# Mutations in an antibody Fv against a molybdopterin synthase subunit

The surface covered by the antibody Fv lay on the molybdopterin synthase sulfur carrier subunit of Gilliamella. It comprised an acidic loop leading into a strand, and a helical segment bearing both charged and hydrophobic side chains.

Target sequence: MNKIIFFAQIRELVEIDSIILDANQVSILELLEQLSKRGDRWALAFKERVILCAVNQVLVDSDYIIQAGDEIAFFPPVTGG

Starting Fv: VH: QITLKESGPTLVKPTQTLTLTCTVSGFSLTVYNVHWIRQPPGKALEWLGVIYNSGSTKYNAAFMSRLTITKDNSKNQVVLTMNNMDPVDTATYYCARTDQINAIFDYWGQGTLVTVSS VL: DIQMTQSPSSLSASVGDRVTITCKASQDVENFVAWYQQKPGKAPKLLIYDASNLETGVPDRFSGSGYGTDFTFTISSLQPEDIATYFCQQDFSISRTFGQGTKLEIK

Residues are numbered sequentially along each chain, not by an antibody scheme; those labelled heavy or light belong to the Fv, and all others to the target. The loop and strand ran from Glu15 to Ile19, and the helical patch included Arg38, Asp40, Arg41, Trp42 and Leu44. All structures and effects were predicted by computation, and none was confirmed by experiment. Each step introduced one mutation into the best design so far.

1. Heavy S56H left predicted affinity essentially unchanged and was not kept. Heavy Ser56, in CDR-H2, only grazed Asp17. The histidine also reached Arg11, but just as faintly, which suggested a position at the rim of the interface.

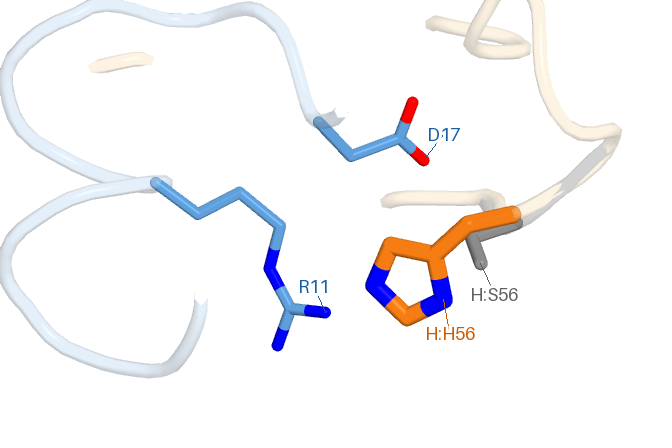
Heavy S56H with target Arg11 and Asp17; in close-ups the old side chain is gray, the new one orange and target residues blue. Only one of the repeated predictions is pictured each time, with dashes for its possible hydrogen bonds; only those that persist from model to model count as bonds in the text.

2. Heavy I101D made no appreciable difference to predicted binding and was set aside. In CDR-H3, the isoleucine's packing against Arg38 gave way to a salt bridge, while the backbone hydrogen bond to Trp42 persisted. The two ways of engaging the arginine appeared roughly equivalent.

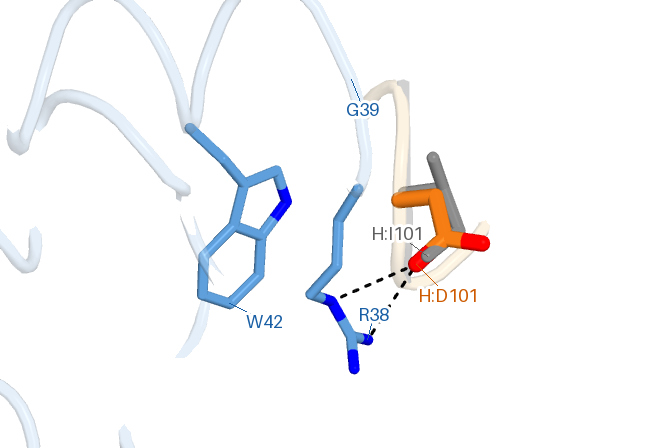
Heavy I101D with target Arg38, Gly39 and Trp42.

3. Light F32S gave a much poorer predicted binder and was discarded. The ring of light Phe32, in CDR-L1, had rested against Asp40 and Arg41. The variant could not be placed reliably on the target, plausibly because serine offered too little surface to replace that packing.

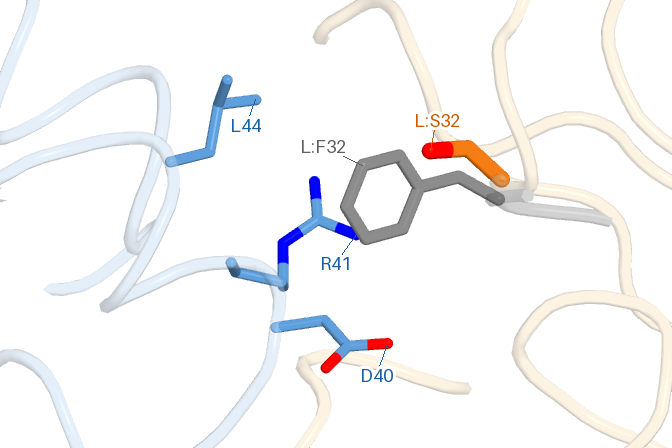
Light F32S, laid onto the earlier design's pose, with target Asp40, Arg41 and Leu44.

4. Heavy A103L was expected to reduce affinity sharply and was dropped. Heavy Ala103, in CDR-H3, had sat against Glu15 and Arg41, where the two target patches met. No dependable pose emerged with leucine, so crowding by the larger side chain remained an inference.

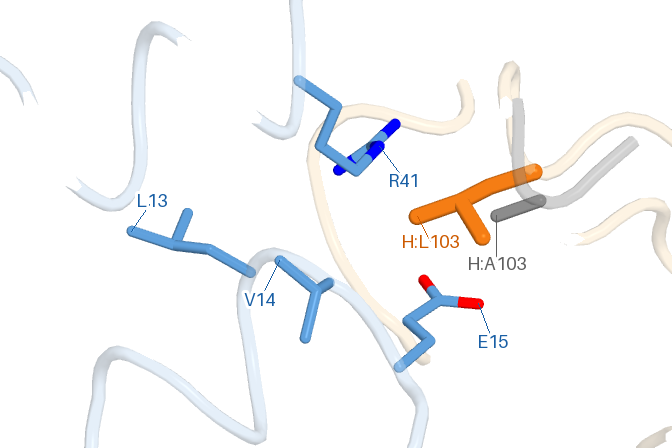
Heavy A103L beside target Leu13, Val14, Glu15 and Arg41.

5. Light D91H produced a better predicted binder and became the best design so far. This CDR-L3 position gave up its salt bridge with Arg41 but kept its backbone hydrogen bond to that residue. The backbone of light Phe92 gained a hydrogen bond to Arg41, while heavy Asn53 lost one to the Ser18 side chain. A closer fit of the loop backbone around the arginine may have outweighed the losses.

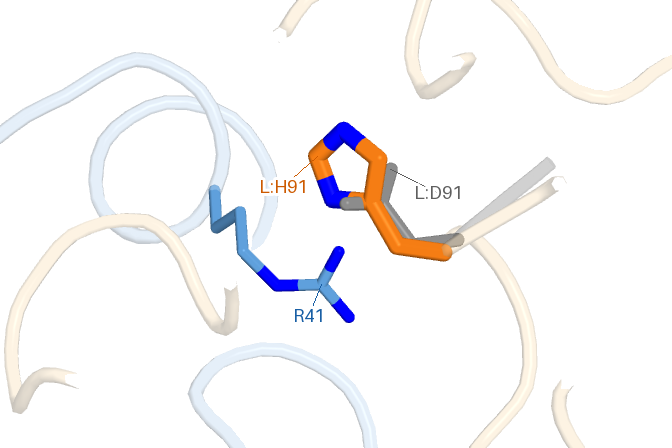
Light D91H with target Arg41.

6. Heavy Y52Q had little effect on predicted affinity and was not retained. Heavy Tyr52, in CDR-H2, had spread across Arg11, Glu15, Ile16 and Asp17, whereas glutamine met only Asp17. The ring's broad coverage therefore seemed to bring little net benefit.

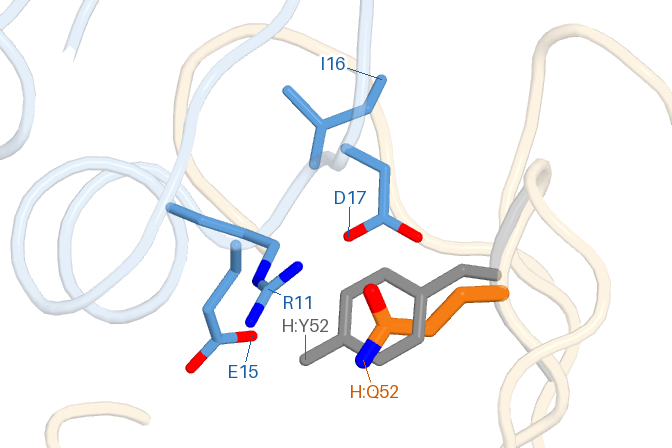
Heavy Y52Q with target Arg11, Glu15, Ile16 and Asp17.

7. Heavy N33E yielded a far poorer predicted binder and was rejected. Heavy Asn33, in CDR-H1, had hydrogen-bonded to the Glu15 backbone; glutamate instead lay against Ile16. Light Phe32 lost contact with Leu44, and new hydrogen bonds from heavy Asn53 to Ser18 and from the light Ile94 backbone to Glu15 did not compensate. Replacing a hydrogen-bond donor with a negative charge beside an acidic loop was a likely cause.

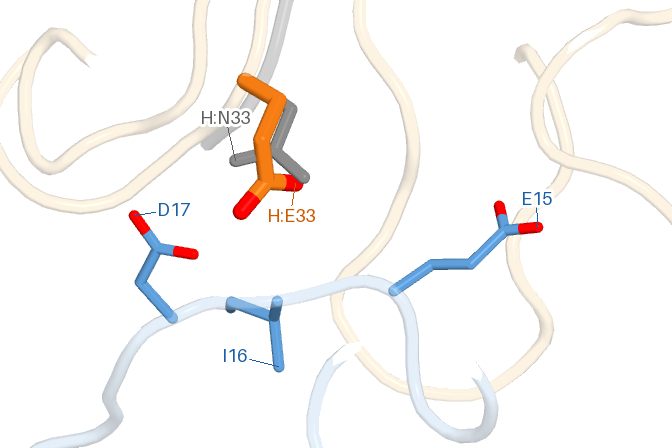
Heavy N33E beside target Glu15, Ile16 and Asp17.

8. Heavy Y52R was about neutral for predicted binding, so the tyrosine stayed. Arginine relinquished the contacts with Arg11, Glu15 and Ile16 but packed against Asp17 and formed a salt bridge with it, and the light Ile94 backbone gained a hydrogen bond to Glu15. Gains and losses apparently cancelled.

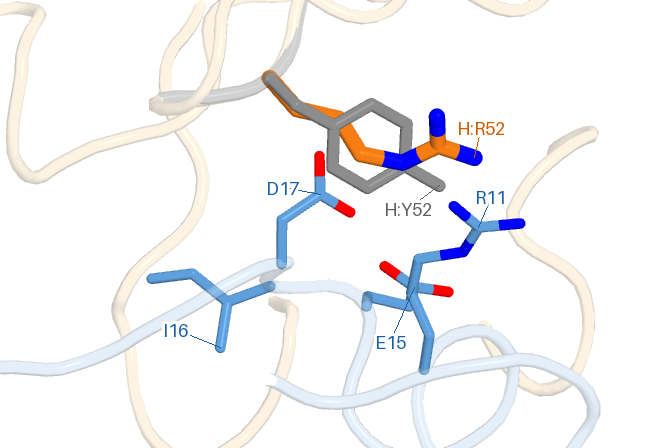
Heavy Y52R with target Arg11, Glu15, Ile16 and Asp17.

9. Light F32D was expected to reduce affinity greatly and was not kept. Packing against Asp40, Arg41 and Leu44 was exchanged for a salt bridge with Arg41. Light Phe92 lost its backbone hydrogen bond to Arg41, although heavy Asn53 regained its bond to Ser18. Together with the serine variant, this suggested that the helical patch favored a broad nonpolar surface over a small polar group, even a charged one.

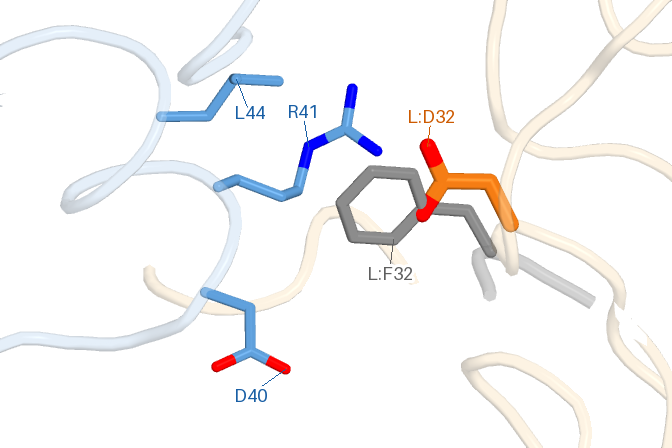
Light F32D beside target Asp40, Arg41 and Leu44.

10. Heavy S56T scarcely altered predicted affinity and was passed over. Serine had lightly brushed Arg11 and Asp17, and threonine brushed only Asp17, while the heavy Ser54 backbone gained a hydrogen bond to that aspartate. As with histidine, the position seemed too peripheral to matter.

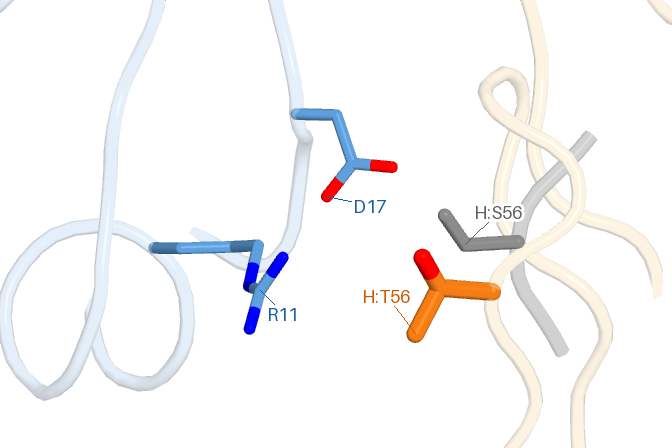
Heavy S56T with target Arg11 and Asp17.

11. Heavy N33Y made the Fv a much poorer predicted binder and was discarded. Tyrosine lay along Glu15, Ile16 and Asp17 and hydrogen-bonded to Asp17, but the bond to the Glu15 backbone disappeared. Heavy Tyr52 lost contact with Asp17, and heavy Asn53 gained packing there while losing its bond to the Ser18 backbone. Both replacements of heavy Asn33 thus removed the same hydrogen bond, pointing to it as an anchor.

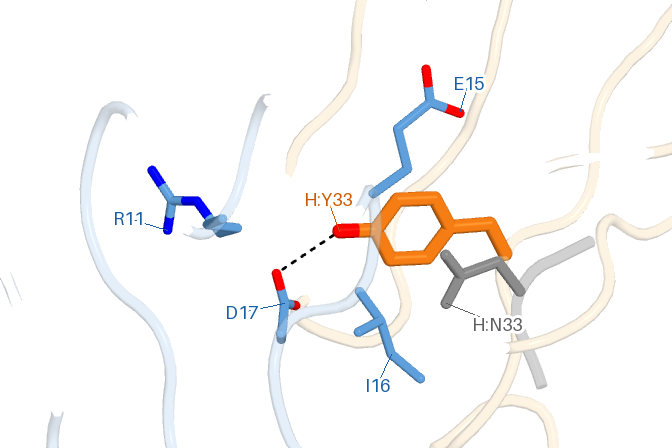
Heavy N33Y with target Arg11, Glu15, Ile16 and Asp17.

12. Heavy A103R brought a large expected reduction in affinity and was dropped. Arginine preserved the alanine's contacts with Glu15 and Arg41, reached Ile16 and hydrogen-bonded to the Val14 backbone, but heavy Gln100 lost its packing against Ile16. Since leucine had also fared badly, bulk was a likelier explanation than charge alone.

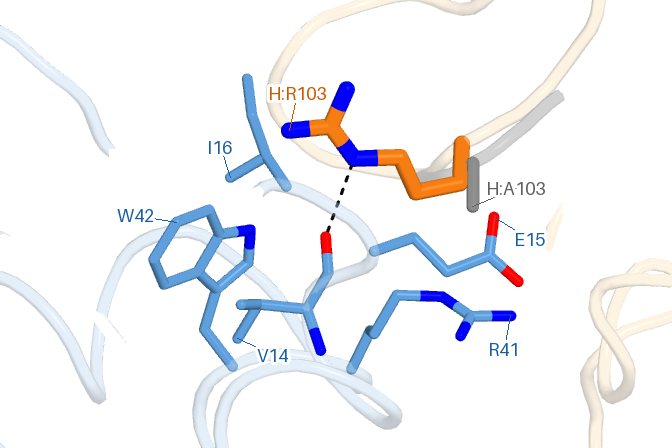
Heavy A103R among target Val14, Glu15, Ile16, Arg41 and Trp42.

13. Heavy N53G left predicted binding much as it was and was not adopted. Heavy Asn53, in CDR-H2, had touched Ile16 and hydrogen-bonded to the Ser18 backbone. In their place, the backbones of the glycine and heavy Ser54 bonded to Asp17, perhaps offsetting the missing side chain.

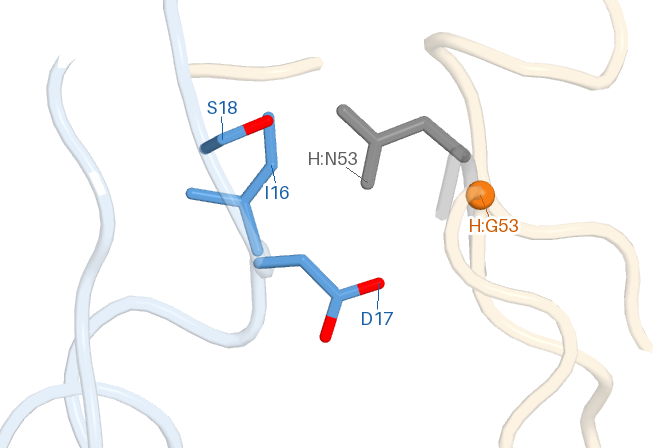
Heavy N53G with target Ile16, Asp17 and Ser18.

14. Light R96N was a far poorer predicted binder and was rejected. Light Arg96, in CDR-L3, had formed a salt bridge with Glu15, which the shorter, neutral asparagine could not supply. The variant's placement was uncertain, consistent with this charge pair helping to orient the Fv.

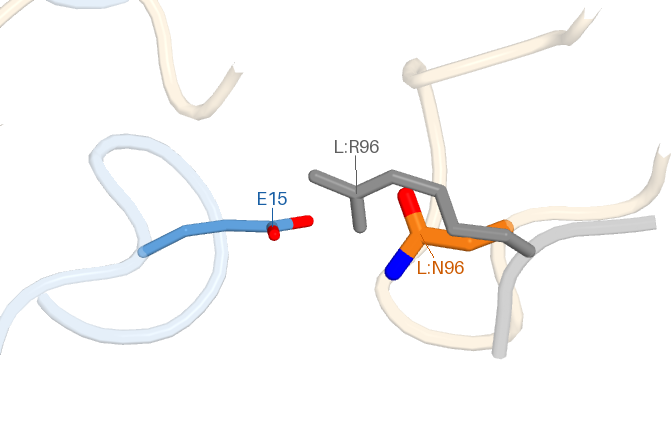
Light R96N with target Glu15.

15. Heavy Y52T was expected to enhance affinity and was carried forward alongside light D91H. Threonine gave up the ring's contacts with Arg11, Glu15 and Ile16, but stayed against Asp17 and added a hydrogen bond to it. Because glutamine and arginine had brought no gain, the benefit probably came from a short side chain holding a hydroxyl close to the carboxylate.

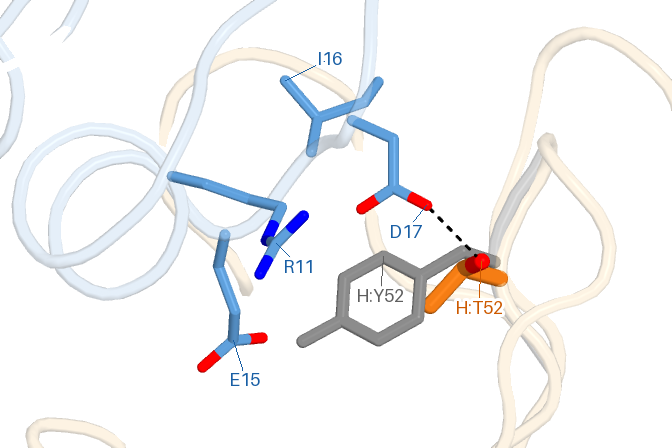
Heavy Y52T with target Arg11, Glu15, Ile16 and Asp17.

16. Heavy N102E gave a poorer predicted binder than the best design so far and was not kept. Heavy Asn102, in CDR-H3, had hardly reached Arg41. Glutamate packed against Gly39 and Asp40 and hydrogen-bonded to the backbone of Asp40 and Arg41, but brought its negative charge near that of Asp40. Repulsion may have outweighed the added contacts.

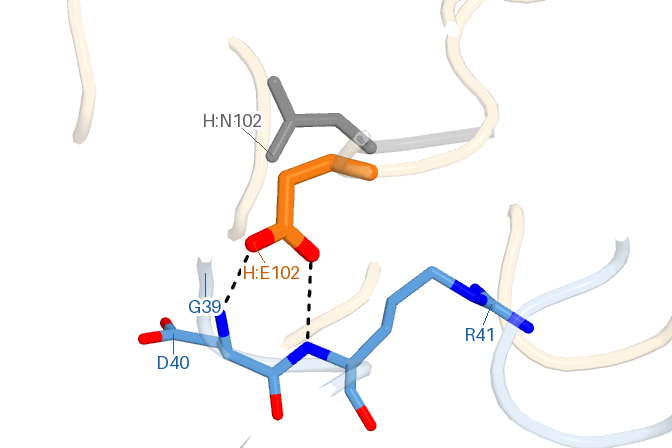
Heavy N102E beside target Gly39, Asp40 and Arg41.

17. Heavy S54G caused no clear shift in predicted affinity, and the serine was retained. This CDR-H2 residue had packed against Asp17 and hydrogen-bonded to it. Glycine bonded to the same aspartate through its backbone, which appeared to be an adequate substitute.

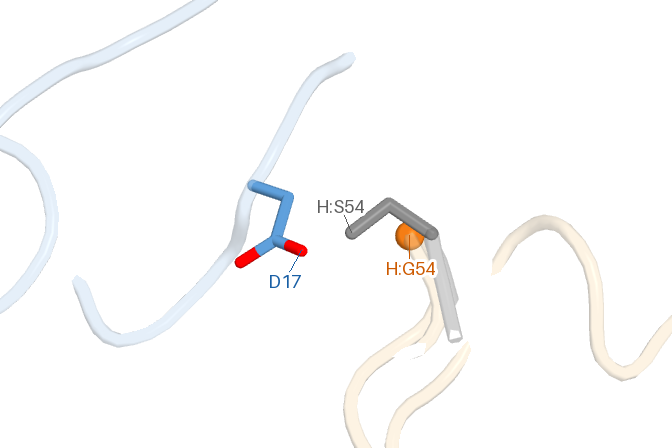
Heavy S54G with target Asp17.

The best design overall combined light D91H with heavy Y52T. It was a much better predicted binder than the starting Fv, and its interface was modelled with confidence.

Final Fv: VH: QITLKESGPTLVKPTQTLTLTCTVSGFSLTVYNVHWIRQPPGKALEWLGVITNSGSTKYNAAFMSRLTITKDNSKNQVVLTMNNMDPVDTATYYCARTDQINAIFDYWGQGTLVTVSS VL: DIQMTQSPSSLSASVGDRVTITCKASQDVENFVAWYQQKPGKAPKLLIYDASNLETGVPDRFSGSGYGTDFTFTISSLQPEDIATYFCQQHFSISRTFGQGTKLEIK

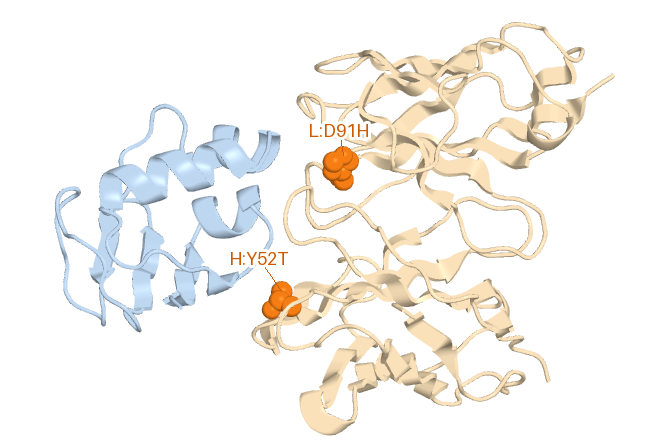
The final complex, with the target pale blue, the Fv pale orange and the side chains changed by light D91H and heavy Y52T as orange spheres.

On the acidic loop, the predictions favored well-placed polar partners: asparagine at heavy 33 for the Glu15 backbone, arginine at light 96 for its carboxylate, and threonine at heavy 52 for Asp17. On the helical patch, they favored an aromatic ring at light 32 across Asp40, Arg41 and Leu44, and histidine at light 91, with the CDR-L3 backbone holding Arg41. Between the patches, heavy 103 was best left as a small alanine. Heavy 53, 54, 56 and 101 tolerated the substitutions tried.

The predictions disfavored bulk at heavy 103, an acidic or large aromatic residue at heavy 33, small polar residues at light 32, loss of the positive charge at light 96, and an acid at heavy 102 near Asp40. Extra contacts alone did not raise predicted affinity; preserving the existing anchors and matching side-chain size and charge to each site appeared to matter more.